The target is a putative host cell surface-exposed lipoprotein from Mycobacteriaceae, described as containing an Ltp-like HTH region domain.

Target sequence: MSPASQQNAVRKAQEYLAISAFSRSGLIGQLEYEGFSTADATFAVDSITVDWNEQAVEKAQEYLSISAFSPQGLVEQLEYEGFTPSQAAYGVSIAYQ

Starting minibinder: DDKRLYYKVQGLILKLLELFEELADGEPSTETKAELLVDLSDLFDEADEAISELKDEEVREIKKQMVKYLREKVREALEEFENEEED

Predicted starting complex, target first:
Amino acid sequence: MSPASQQNAVRKAQEYLAISAFSRSGLIGQLEYEGFSTADATFAVDSITVDWNEQAVEKAQEYLSISAFSPQGLVEQLEYEGFTPSQAAYGVSIAYQ
Amino acid sequence: DDKRLYYKVQGLILKLLELFEELADGEPSTETKAELLVDLSDLFDEADEAISELKDEEVREIKKQMVKYLREKVREALEEFENEEED
Repeated sequence: MSPASQQNAVRKAQEYLAISAFSRSGLIGQLEYEGFSTADATFAVDSITVDWNEQAVEKAQEYLSISAFSPQGLVEQLEYEGFTPSQAAYGVSIAYQ
Repeated sequence: DDKRLYYKVQGLILKLLELFEELADGEPSTETKAELLVDLSDLFDEADEAISELKDEEVREIKKQMVKYLREKVREALEEFENEEED
């Protein structure tokens, strides 16, 4: 709604992306949980240039560093976190290389 | 529902990552290290409690493993600090 609220949402999204990987819907949802309106959260995430396929790769790599997964189990976890089926499949395929 | 709990858990994990990065890479003073460790301890307890409320067993186990991994990283950082003091 306000320019200041949108700018704060952008700043928060950038801070989150600097420390972890997210799906588009997961990042929007996290901003909403923090109190940003849906409009401000969506604006913020869509205003940042993000390669969501590379986010899926990074998230898959993060999970594999923590625990063992079957490839299908990891795809299911990425989809649970909001990655599209194609993004999840891509992320897992690269992370298992 | 579990989706709101999921974002609560994710937010706690993000705070843990932020504080761990400050502990490991931020070169804090001895007093600041003590404050960070207290804050990390409180956040770990909050995360455990929030994770226990997740109904999806598979997701709950994954988040437990994430927190366990972060606890191990904090412990490793503290051990390196103690070893440097003996030099």

All structures and binding effects described here are computer predictions, not measurements.

The first trial makes two mutations in the binder's first helix, Y6->F and L14->I. Y6 lies against the target's Y80 and E81, while L14 nestles among the target's Y16, I19, F22 and Q30. Together they are expected to leave affinity about where it was, so neither is kept. F6 holds the same partners, which suggests that the tyrosine hydroxyl is dispensable. I14 gives up Q30 but stays with the hydrophobic residues, and the binder's K3, L17 and E18 pick up contacts nearby.

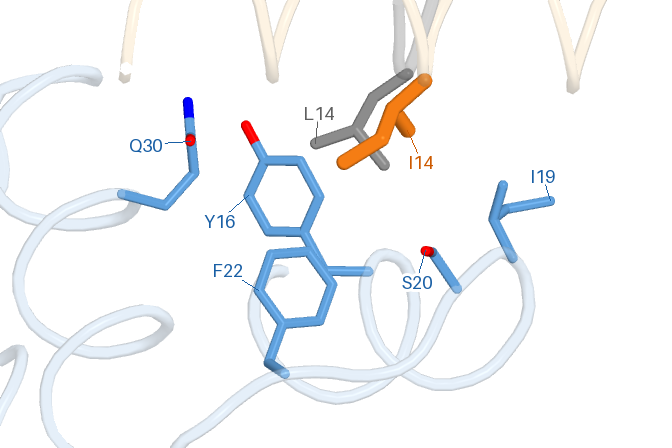
L14->I near the target's Y16, I19, S20, F22 and Q30, with the old side chain in gray, the new one in orange and the target's residues in blue. These views use one predicted model apiece and draw its polar contacts as dashes; the text counts only contacts that most of the models share.

Next come D2->R and E21->I, also in the first helix. D2 only grazes the target's Y80, and E21 does the same with the target's I19. No appreciable change in affinity is predicted, and the starting design stays. R2 finds no lasting partner, while I21 settles against I19. Pairing these hydrophobic side chains is chemically reasonable, but a contact at the rim of an interface may bury too little surface to matter.

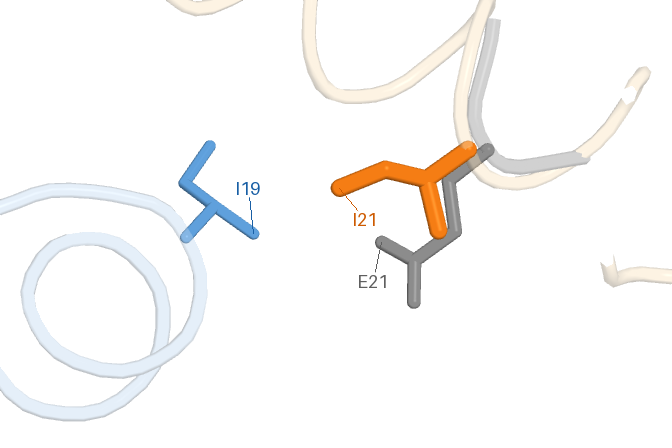
E21->I beside the target's I19.

The third trial combines Y6->I with Q10->I. The binder's Y6 rests on the target's Y80 and E81, and its Q10 both touches and hydrogen bonds to the target's Q30. This pair is expected to reduce affinity greatly and is discarded. The binder can no longer be placed on the target with confidence, so there are no new contacts to interpret. Isoleucine offers neither an aromatic ring at position 6 nor a hydrogen-bonding side chain at position 10, and either loss, or both, could be responsible.

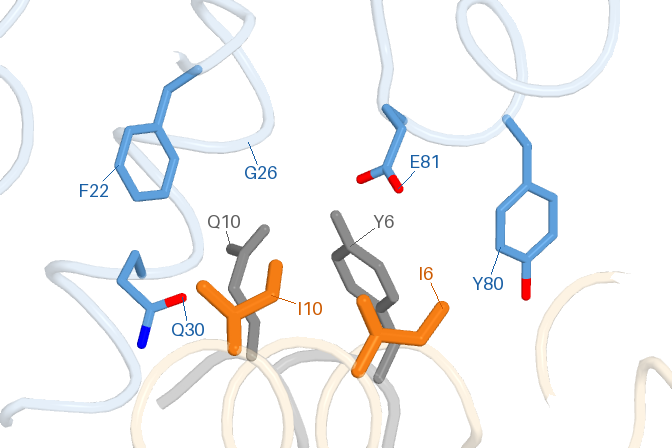
Y6->I and Q10->I, with the target's F22, G26, Q30, Y80 and E81.

Y6->F returns in the fourth trial, this time with K8->H. The binder's tyrosine meets the target's Y80 and E81, and its lysine leans on the target's Y33. Predicted affinity is essentially unchanged, and the mutations are set aside. F6 again keeps its partners, and H8 adds a hydrogen bond to Y33. The binder's K3 also bonds to the backbone of Y80, while its Y7 slips off the target's G26. New hydrogen bonds need not pay, perhaps because exposed polar groups are already well served by water.

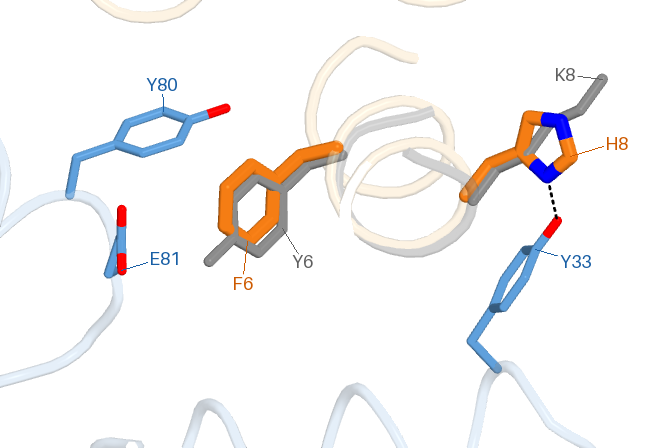
Y6->F and K8->H, with the target's Y33, Y80 and E81.

The fifth trial tests L14->F alone, at the binder position surrounded by the target's Y16, I19, F22 and Q30. A large drop in affinity is expected, so leucine remains. F14 still reaches Y16 and I19 but loses F22 and Q30, and new contacts from the binder's K3 and L17 do not compensate. Since isoleucine was tolerated here alongside Y6->F, the likely problem is shape: the site seems to accept a branched aliphatic side chain but not a larger, rigid ring.

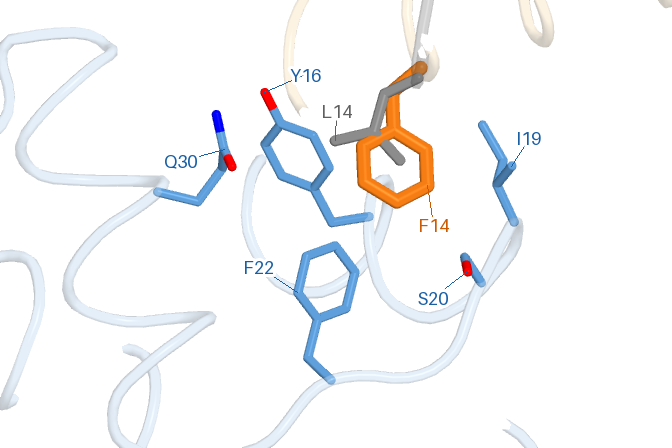
L14->F among the target's Y16, I19, S20, F22 and Q30.

K8->M then removes the charge from a binder side chain that lies on the target's Y33. The effect on affinity is predicted to be negligible, and the mutation is not adopted. M8 touches Y33 just as lysine did. With lysine, histidine and methionine all making this contact, position 8 appears to need only some surface to lay against the ring.

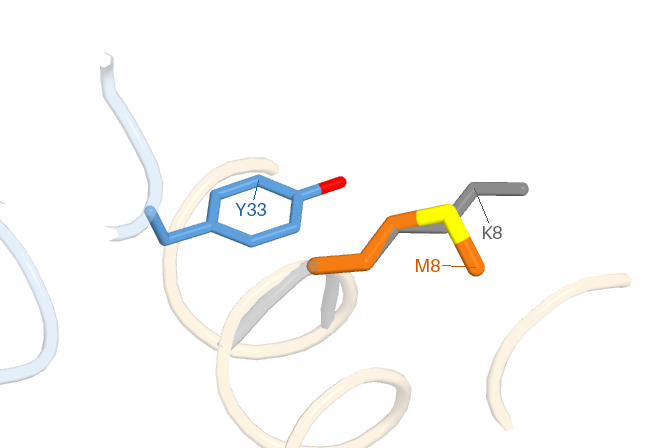
K8->M beside the target's Y33.

In the seventh trial, E21->A trims a binder residue that hardly reaches the target's I19. Affinity is expected to hold steady, so the design is left as it is. A21 makes no persistent contact. Neither removing this side chain nor, earlier, making it hydrophobic has much effect, which suggests that the position is peripheral.

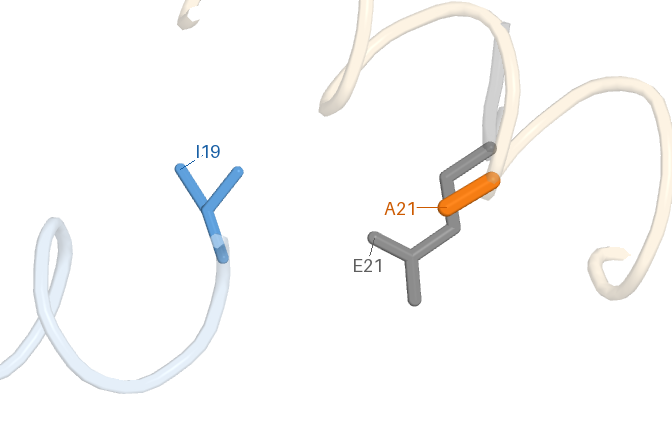
E21->A near the target's I19.

The eighth trial moves to the binder's third helix with I62->T and M66->W. I62 sits against the target's Y63, F69 and Q77, and M66 against the target's I66. The combination is expected to reduce affinity and is dropped. T62 retains only Y63, while W66 spreads over the target's E62, Y63 and I66. In the first helix, Y7 loses the target's G26 and L14 loses Q30, although L17 gains I19. Threonine may be too short, or tryptophan bulky enough to shift the binder; this trial cannot separate the two.

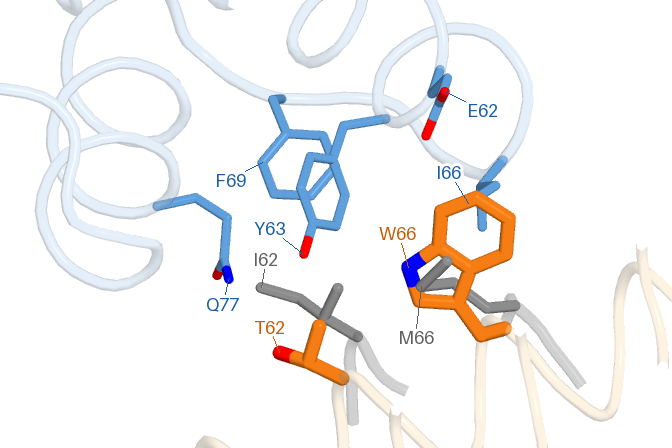
I62->T and M66->W, with the target's E62, Y63, I66, F69 and Q77.

Y7->Q replaces a first-helix ring that covers the target's G26, G29, Q30 and Y33, at a position that also shares a backbone hydrogen bond with Q30. The prediction is weaker binding, and tyrosine stays. Q7 preserves the hydrogen bond and the contact with Y33 but no longer covers the glycines, and the binder's Q10 loses its close fit against Q30. Glycines leave a shallow, open patch on a helix, which a broad ring probably fills better than a slender amide.

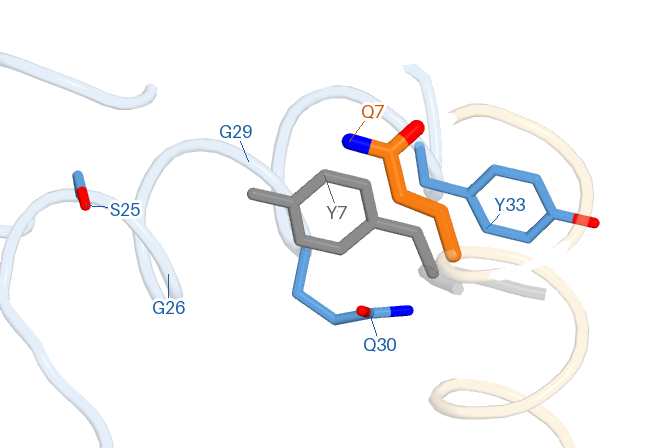
Y7->Q, with the target's S25, G26, G29, Q30 and Y33.

The tenth trial pairs K3->R with L17->K in the first helix. K3 has no stable partner on the target, and L17 merely brushes the target's I19. These mutations are expected to enhance affinity, and both enter the best design so far. R3 still makes no lasting contact, but K17 hydrogen bonds to the target's S20 and forms a salt bridge with its E62, despite coming near the positive charge of its K59. The binder's M66 also gains contact with E62, while Y7 loses G26. The lysine is the likelier source of the gain, since it reaches polar partners that leucine cannot use, but it is not tested alone.

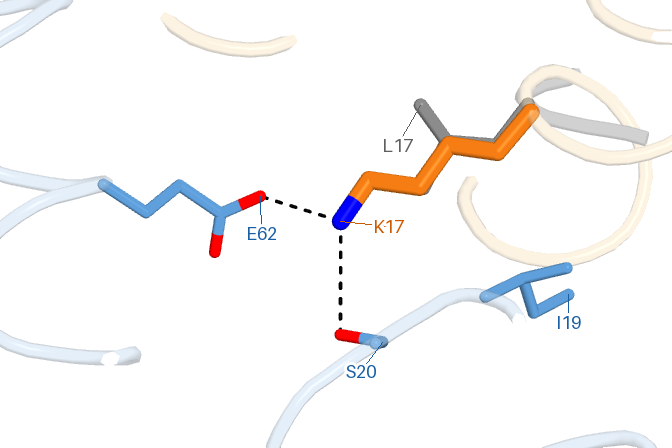
L17->K, with the target's I19, S20 and E62.

On this new background, I62->N puts a polar side chain where the binder's isoleucine touches the target's Y63, F69 and Q77. An increase in affinity is predicted, making this the best design so far. N62 lets go of Y63 but stays against F69 and Q77, and adds a hydrogen bond to Q77. The binder's Y7 also regains the target's G26. The site is partly polar, and asparagine probably suits it by pairing its amide with the glutamine's. Polarity alone may not suffice, since the earlier threonine, tested with M66->W, reached neither F69 nor Q77.

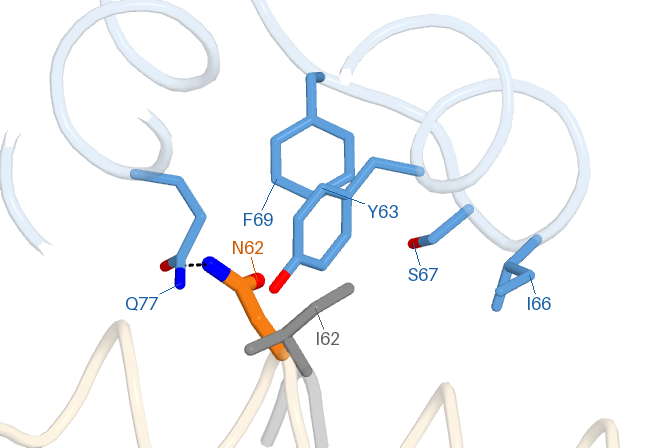
I62->N, with the target's Y63, I66, S67, F69 and Q77.

The twelfth trial makes M66->K in the third helix, where methionine now lies across the target's E62, Y63 and I66. This is expected to reduce affinity, so methionine is retained. K66 forms a salt bridge with E62 and still touches I66, but it loses Y63 and sits close to the target's like-charged K59. The binder's K17 already pairs with E62 in the best design so far, so another positive charge may add little while costing hydrophobic contact.

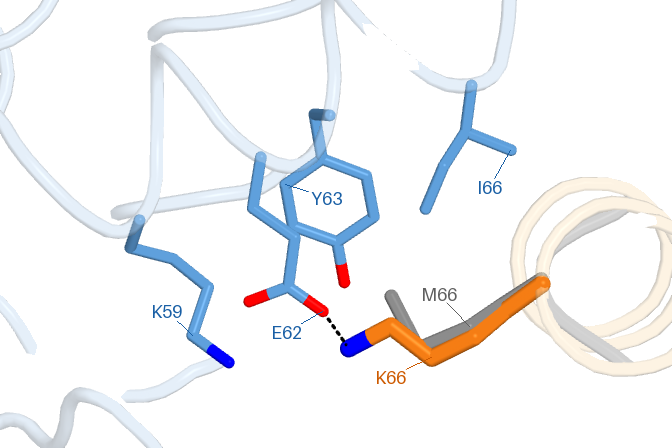
M66->K, with the target's K59, E62, Y63 and I66.

L12->I alters a first-helix residue with no regular contact with the target. Modelled affinity stays much the same, and the mutation is not carried forward. I12 also stays clear of the target, so this conservative swap presumably leaves the binding surface undisturbed.

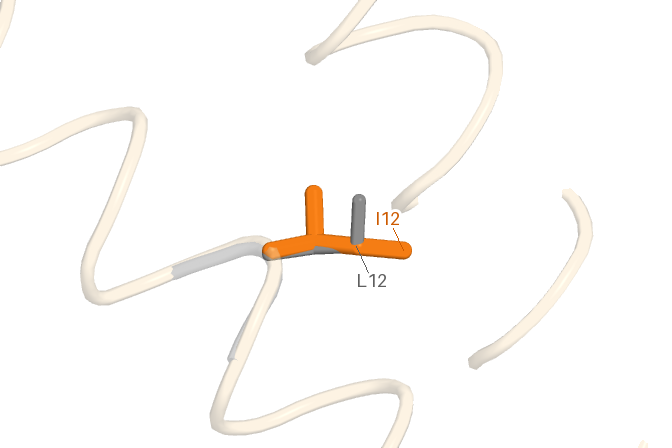
L12->I, with no target residue close enough to be drawn.

E82->R reverses a charge in the binder's third helix, again at a position without a steady partner on the target. It is expected neither to enhance nor to reduce affinity, and glutamate stays. R82 finds no partner either, and is probably too far from the interface for its charge to matter.

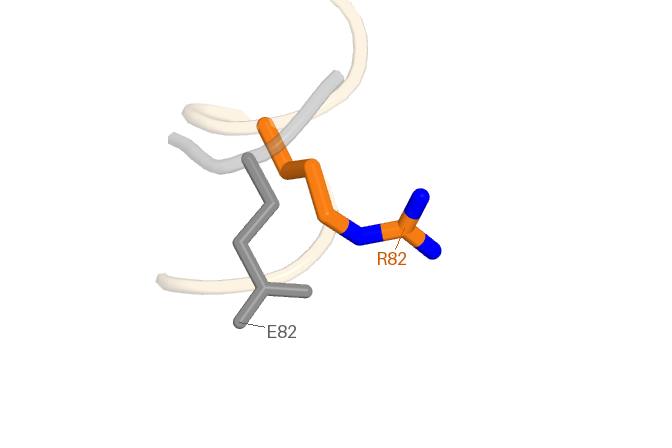
E82->R, with no target residue near enough to be shown.

The fifteenth trial joins Q10->N to M66->K. In the best design so far, Q10 touches the target's F22 and Q30 and hydrogen bonds to the latter, while M66 covers the target's E62, Y63 and I66. Lower affinity is expected, and the pair is rejected. The shorter N10 scarcely reaches Q30, and K66 again trades Y63 for a salt bridge with E62. The binder's Y7, K17 and N62 also lose some contact, although Y6 gains a hydrogen bond to the target's E81. Because M66->K is already unfavorable alone, the cost of shortening Q10 remains uncertain.

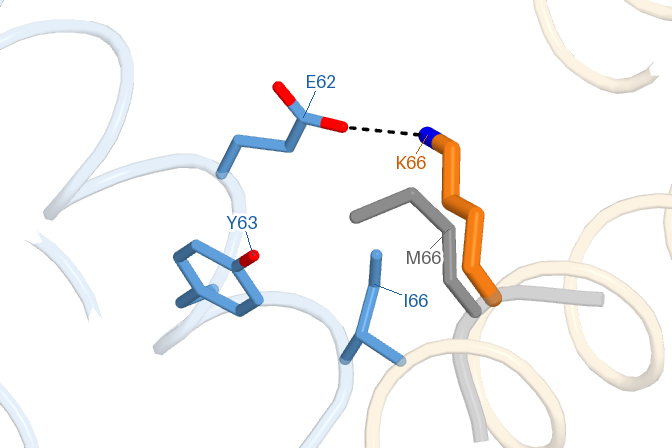
M66->K, with the target's E62, Y63 and I66.

Y69->Q swaps out a third-helix tyrosine that rests on the target's I66. The mutation is predicted to reduce affinity and is not kept. Q69 still touches I66 and hydrogen bonds to the backbone of the target's S65, while the binder's R3 and Y6 gain hydrogen bonds to the target's Y80 backbone and E81, respectively. These contacts do not explain the decline, though a ring may cover the hydrophobic I66 better than glutamine can.

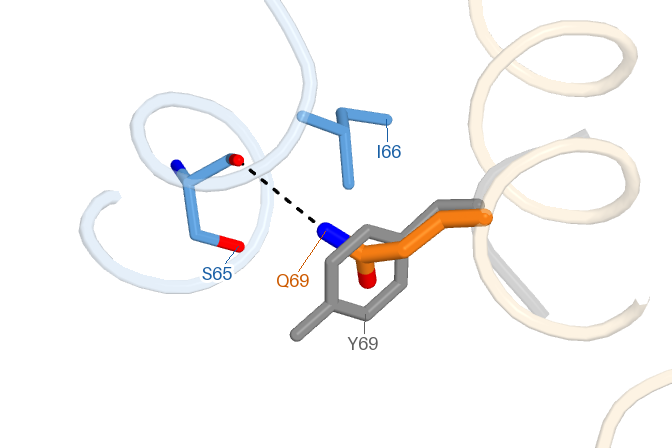
Y69->Q, with the target's S65 and I66.

The best design overall carries K3->R, L17->K and I62->N. Its interface is modelled with confidence, and its expected affinity is far higher than that of the starting design.

Final sequence: DDRRLYYKVQGLILKLKELFEELADGEPSTETKAELLVDLSDLFDEADEAISELKDEEVRENKKQMVKYLREKVREALEEFENEEED

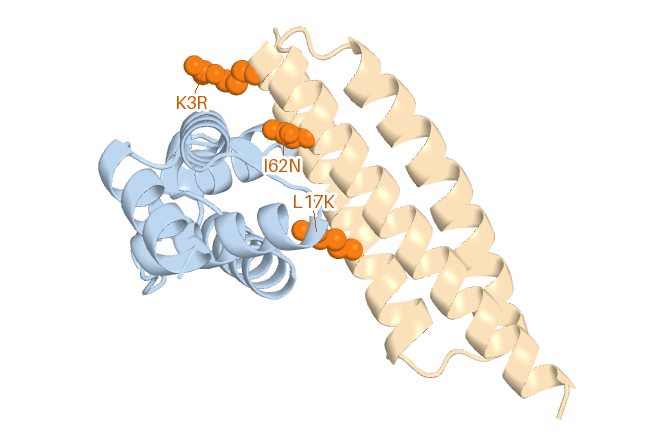
The whole final complex, with the target in pale blue, the binder in pale orange and the side chains that differ from the start as orange spheres.

Against this target, the predictions favor a binder whose first and third helices combine well-fitted nonpolar contacts with carefully placed polar groups. In the first helix, they favor tyrosine at position 7 over the target's glycine patch, and leucine or perhaps isoleucine at 14 against the target's Y16, I19 and F22. Lysine at 17 appears useful for reaching the target's S20 and E62. An aromatic ring at 6, by the target's Y80, and glutamine at 10, by its Q30, are worth preserving, though neither is tested in isolation. In the third helix, the predictions favor asparagine at 62 to pair with the target's Q77, and methionine at 66 and tyrosine at 69 to cover its I66.

The changes to avoid are phenylalanine at binder position 14, glutamine at 7 or 69, lysine at 66, and the pairs Y6->I with Q10->I and I62->T with M66->W. The mutations tried at binder positions 2, 8, 12, 21 and 82 make little predicted difference. An added hydrogen bond or salt bridge seems most useful when the existing fit against the target largely survives it.